Designing a minibinder for a bacterial GRAM domain

The target is a bacterial GRAM domain-containing protein, or possibly one domain of it.

Target sequence: MKIDLAPNEKLLREGAANLQRGLETVGGRLVLTDSRLVFSSHAFNVRTGTTDIPLSAVQSVRPCWTRFLGLFPLMPNSLAVATESGDHRFVLSGRSAWADAIGSAVSRLRA

Its binding site spans strand residues 16–18, 24–27, 66, 68, 74, 75 and 91, together with neighbouring loops. The binder has 65 residues and meets this surface with two helices.

Starting binder: HKFTKSEIKRLELFAKIAKILKEIKDKLLKKVGGSKKKRKKIIKLYKIASRSLKNIYDFFILQIQ

Computed backbone of the complex, before any changes:
């Protein structure tokens, strides 16, 4: 189902995405709210879970190539969300729109 | 739906990678012989790689439709 939002949390954008996790590329959904960016995997029989990134932790968002096994560039349709703990890389449809949405939400949070 | 030359080339790349992964898995299984632990690890790694490739492939298909 969808991610549980806090009572005052507003959904801004959601859609299909892959998360690149080490050598693995995991399918799921990406959700942007007014406070966080959350990935929820589809994988039922693999280590399932969410990756929760507070917008306050986002340092930058930049386009990058989707890589197989973390090495082989296949397609230029990923977005790297940089945090102090490292990059979170998402394969997206419409990555420019996602980057704009994330950037706007981060700016609004800091205003 | 018509695929562009670039799209066909990427489809061929996905197919080539899938074939190489299977060949590597088969060769490694021959080399380790009867070790149940080593065989199980090789199969697990193959399944992870194949699933990851499929996830990227599925997203590519969505993008070109």
């Amino acid at each position: 189902m969808k991610i549980d939002l806090a009572p005052n949390e507003k959904l801004l954008r959601e859609g299909a995405a892959n998360l690149q996790r080490g050598l693995e590329t995991v399918g799921g959904r990406l959700v942007l709210t007014d406070s966080r960016l959350v990935f929820s995997s589809h994988a039922f029989n693999v280590r399932t879970g969410t990756t929760d990134i507070p917008l306050s932790a986002v340092q930058s968002v930049r386009p990058c190539w989707t890589r197989f096994l973390g090495l082989f560039p296949l397609m230029p349709n990923s977005l790297a969300v940089a945090t102090e703990s490292g990059d979170h890389r998402f394969v997206l449809s419409g990555r420019s729109a996602w980057a704009d949405a994330i950037g706007s939400a981060v700016s609004r949070l800091r205003a | 739906h018509k695929f562009t030359k670039s799209e066909i080339k990427r489809l061929e790349l996905f197919a080539k990678i899938a074939k190489i992964l299977k060949e590597i898995k088969d060769k490694l299984l021959k080399k380790v012989g009867g070790s149940k632990k080593k065989r199980k690890k090789i199969i697990k790694l193959y399944k992870i790689a194949s699933r990851s490739l499929k996830n990227i492939y599925d997203f590519f298909i969505l993008q070109i439709q």

A structure prediction model's rating of the interface is used to judge each change, so structures and outcomes alike are computed rather than measured. Each trial alters the incumbent, the best design so far, and is compared with it.

1. Problem: What does F60I do in the binder's second helix? Solution: It underperforms in silico. Phe60 rests against the target's Met75, whereas the isoleucine variant cannot be placed reliably. A flat aromatic ring may suit methionine's sulfur-containing side chain better than a short, branched group does.

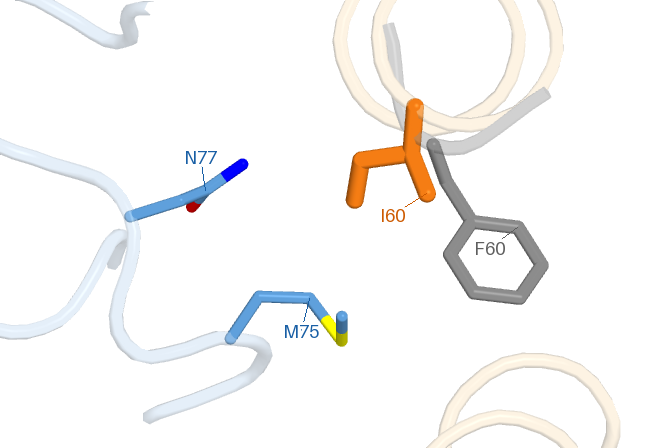
F60I near the target's Met75 and Asn77, with the old side chain gray, the new one orange and target residues blue. The close-ups each come from a single predicted structure, whose polar contacts are dashed; the description keeps to bonds found in a majority of the models.

2. Problem: How does the neighbouring change F59N fare? Solution: It is far inferior by the score. Phe59 covers the target's Ala16, Ala17, Val91, Leu92 and Ser93, and with asparagine no dependable pose emerges. A small polar amide is probably a poor cover for this largely nonpolar patch.

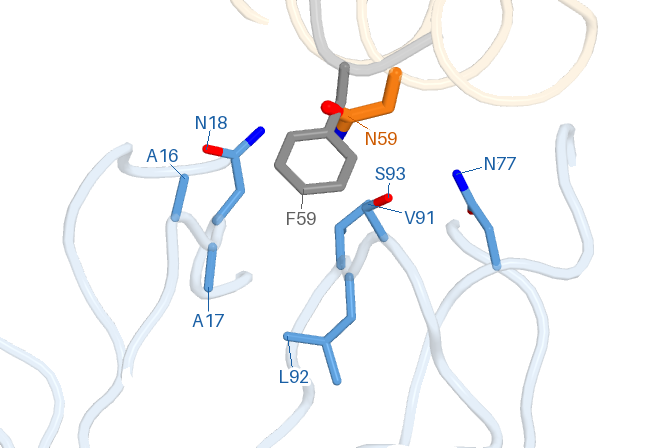
F59N with the target's Ala16, Ala17, Asn18, Val91, Leu92 and Ser93.

3. Problem: What follows from I17Q in the first helix? Solution: The model finds the variant less likely to bind. Ile17 lies against the target's Phe68, and glutamine leaves the docking uncertain. The aromatic ring presumably favors a hydrocarbon neighbour over a polar one.

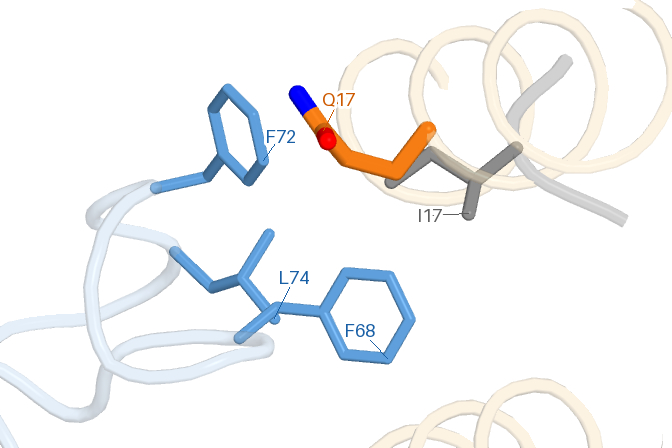
I17Q beside the target's Phe68, Phe72 and Leu74.

4. Problem: What is the effect of S52L in the second helix? Solution: It underperforms by a wide margin in silico. Ser52 sits against the target's Thr25 and hydrogen-bonds to its backbone. Leucine has no hydroxyl for that bond and may also crowd the strand, though without a trustworthy pose these explanations cannot be separated.

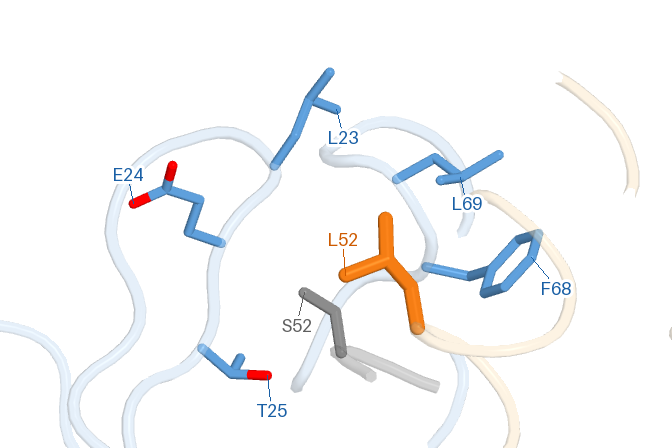
S52L near the target's Glu24, Thr25 and Phe68.

5. Problem: How does I56V, one helical turn along, compare? Solution: By the score, it is inferior. Ile56 nestles among the target's Thr25, Thr66, Phe68 and Leu74, while the valine variant has no reliable placement. One carbon shorter, valine may leave this space underfilled.

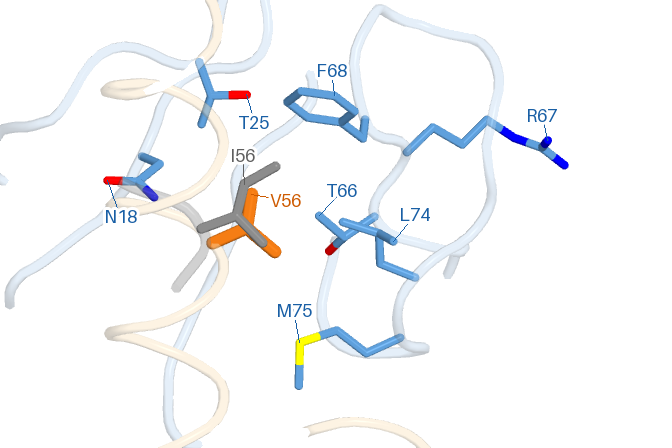
I56V among the target's Thr25, Thr66, Phe68 and Leu74.

6. Problem: What happens with Q63T, near the binder's C-terminus? Solution: Performance in silico is about the same. Gln63 hydrogen-bonds to the target's Asn77, and threonine instead touches Ser93. Either the bond contributes little or the new contact offsets its loss. The change is not kept.

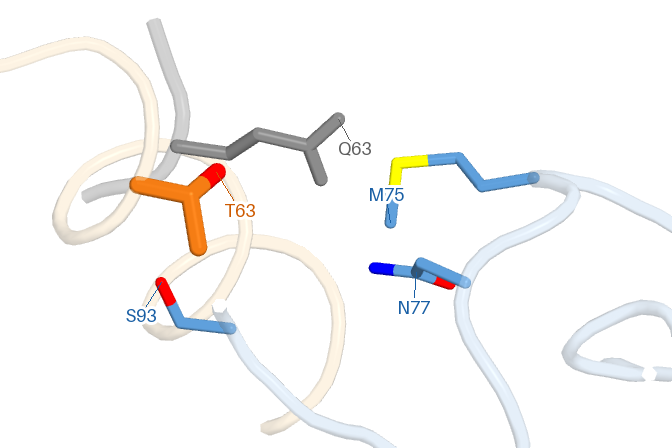
Q63T near the target's Asn77 and Ser93.

7. Problem: How does F60N affect the design? Solution: Binding becomes less likely, by the model. The ring that meets the target's Met75 is gone, and the predicted arrangement is uncertain. Since nonpolar isoleucine also falls short, lost size or shape may matter as much as added polarity.

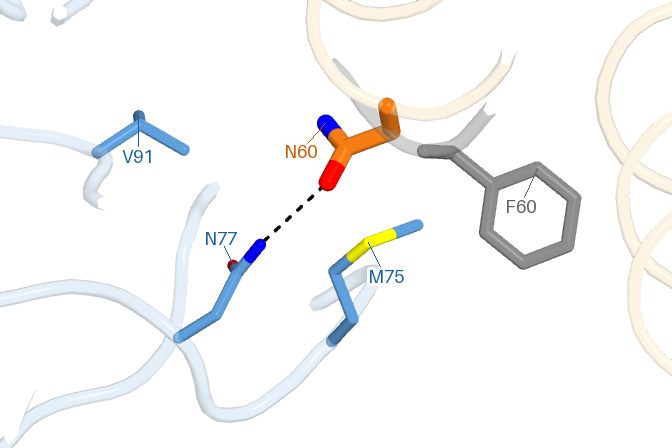
F60N beside the target's Met75, Asn77 and Val91.

8. Problem: What comes of I56M? Solution: The incumbent outperforms it in silico. Methionine gives no dependable pose to replace Ile56's fit between the target's Thr25, Thr66, Phe68 and Leu74. With a shorter and a longer side chain both losing ground, isoleucine's particular shape seems important.

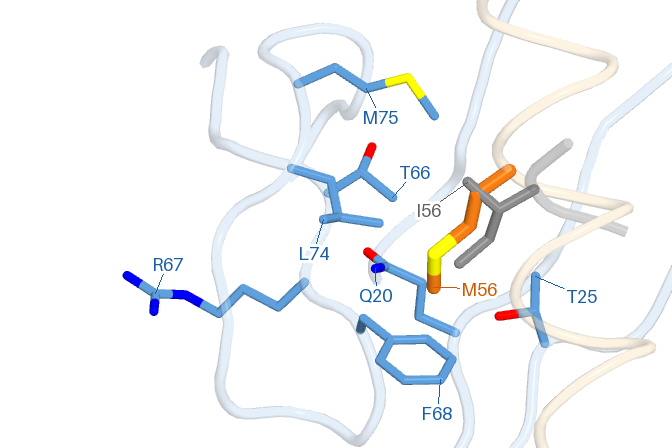
I56M with the target's Thr25, Thr66, Phe68 and Leu74.

9. Problem: Where does F60Y leave the design? Solution: It is roughly level by the score. Tyrosine lies against the target's Met75 just as phenylalanine does. Taken with the isoleucine and asparagine results, this suggests that the aromatic ring is what counts. The starting design remains the incumbent.

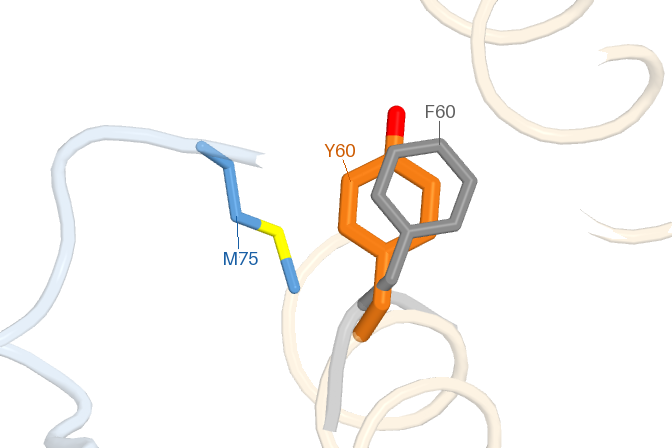
F60Y next to the target's Met75.

10. Problem: What does R51I do in the second helix? Solution: It outperforms the incumbent in silico. Arg51 only grazes the target's Glu24, and isoleucine makes no consistent contact with the target, so the contacts do not explain the gain. R51I is carried forward.

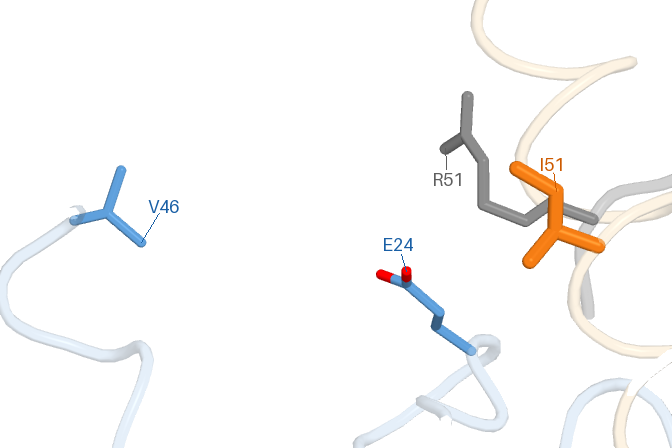
R51I near the target's Glu24 and Val46.

11. Problem: How does A49M fare on this new background? Solution: The model rates it about equally likely to bind. Ala49 brushes the target's Phe68 and Leu69. Methionine settles against Leu69, but the binder's Ser52 loses a contact that it has with Phe68 in the incumbent. These effects may cancel, and Ala49 stays.

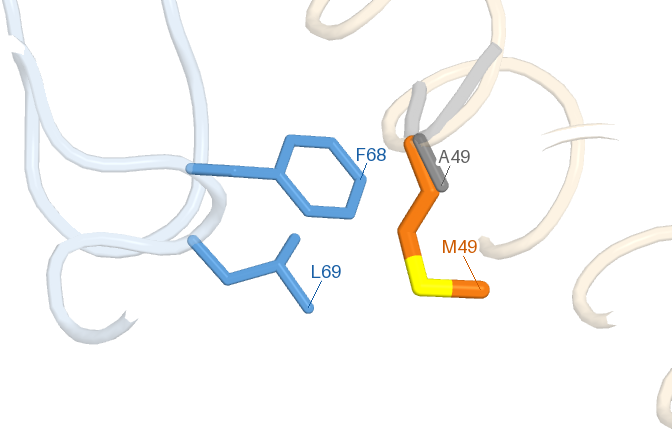
A49M beside the target's Phe68 and Leu69.

12. Problem: What is the result of I48K? Solution: The variant is inferior by the score. Ile48 leans on the target's Glu24, and lysine forms a salt bridge with it, while the binder's Ser52 again loses touch with Phe68. Charge pairing must compete with water, and here it may not repay the loss of nonpolar packing.

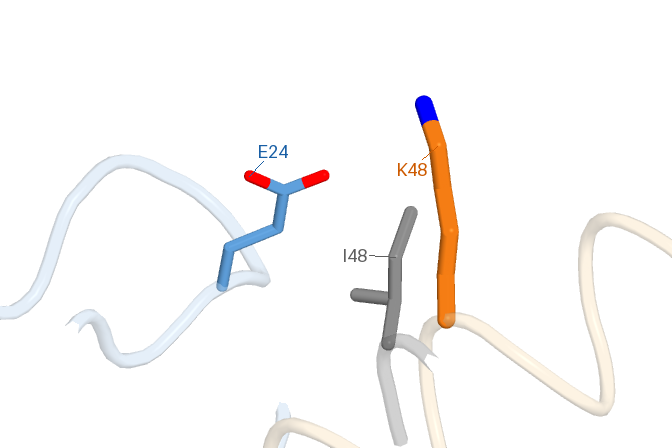
I48K with the target's Glu24.

13. Problem: How does I17V compare in the first helix? Solution: It underperforms in silico. Like isoleucine, valine contacts the target's Phe68, but it may cover less of the ring. Alongside the glutamine result, this suggests that position 17 needs both nonpolar character and enough bulk.

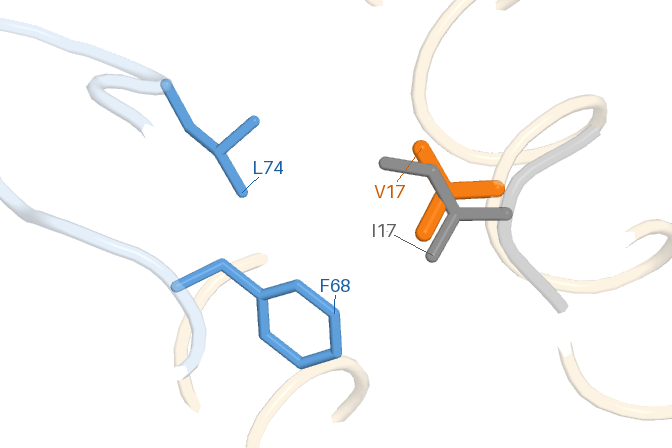
I17V near the target's Phe68 and Leu74.

14. Problem: What does I48M bring? Solution: By the model, it is more likely to bind. Where isoleucine meets only the target's Glu24, methionine also reaches Leu23 and Leu69. The binder's Asn55 gains a hydrogen bond to the target's Asn45 as well. A long, flexible, uncharged side chain plausibly suits the two leucines, which lysine does not engage. The incumbent becomes R51I/I48M.

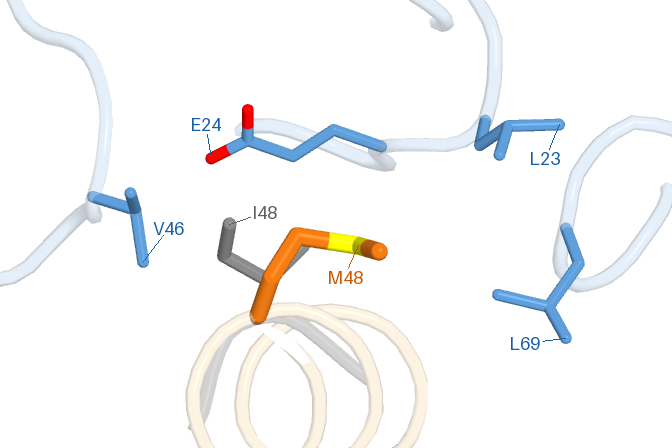
I48M among the target's Leu23, Glu24 and Leu69.

15. Problem: What happens with F59L? Solution: It is superior by the score and joins the incumbent. Leucine keeps Phe59's current contacts with the target's Ala16, Ala17, Asn18, Val91 and Leu92, while the binder's Leu62 takes over at Ser93. The binder's Arg10 now meets Met75 and its Asn55 meets Gly27, although its Phe14 parts from Leu74 and its Ser52 from Phe68. Unlike asparagine, leucine keeps the patch under hydrocarbon, and its smaller size may let the helices settle more favorably.

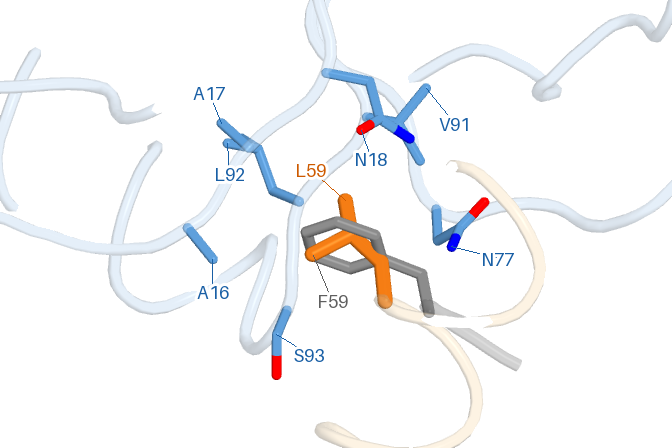
F59L with the target's Ala16, Ala17, Asn18, Val91, Leu92 and Ser93.

16. Problem: What is the effect of Q63M? Solution: The variant and the incumbent are comparable in silico. Gln63 now only skims the target's Asn77, Leu92 and Ser93, and methionine has just a faint contact with Ser93. As with threonine, the position appears tolerant. Gln63 is retained.

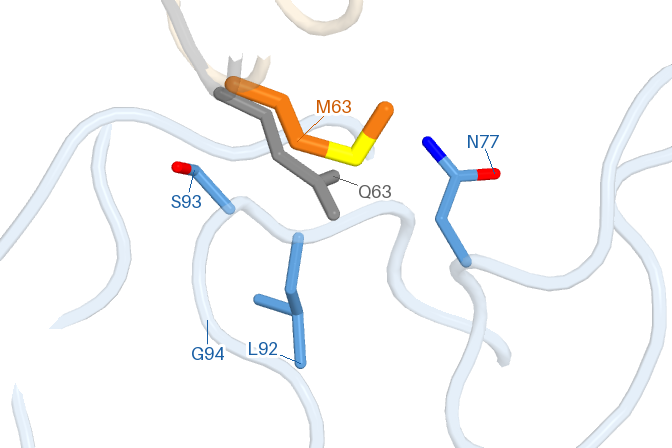
Q63M near the target's Asn77, Leu92 and Ser93.

The best design overall is R51I/I48M/F59L. It is far superior to the start by the score, and its interface is predicted with confidence.

Final binder: HKFTKSEIKRLELFAKIAKILKEIKDKLLKKVGGSKKKRKKIIKLYKMASISLKNIYDLFILQIQ

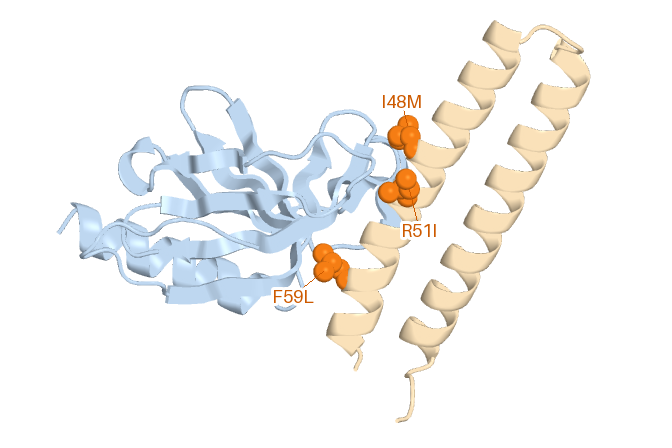
The final complex, with the target pale blue, the binder pale orange and the side chains that differ from the start as orange spheres.

The predictions favor a mostly nonpolar interface with closely fitted side chains. On the binder's second helix, they prefer methionine at 48 to reach the target's Leu23 and Leu69, isoleucine at 56 between Thr25, Thr66, Phe68 and Leu74, leucine at 59 over the patch around Ala16 and Val91, and an aromatic ring at 60 against Met75. On the first helix, they favor isoleucine at 17 against the target's Phe68, which the binder's untested Leu21 and Leu53 also touch.

Polar anchoring comes from the binder's Ser52 and untested Asn55, both hydrogen-bonded to the backbone of the target's Thr25. Isoleucine is preferred to arginine at binder position 51 for no evident reason, while 49 and 63 tolerate the changes tried.

The predictions argue most strongly against leucine at 52 and asparagine at 59. They also discourage glutamine or valine at 17, valine or methionine at 56, losing the ring at 60, and lysine at 48, despite its salt bridge.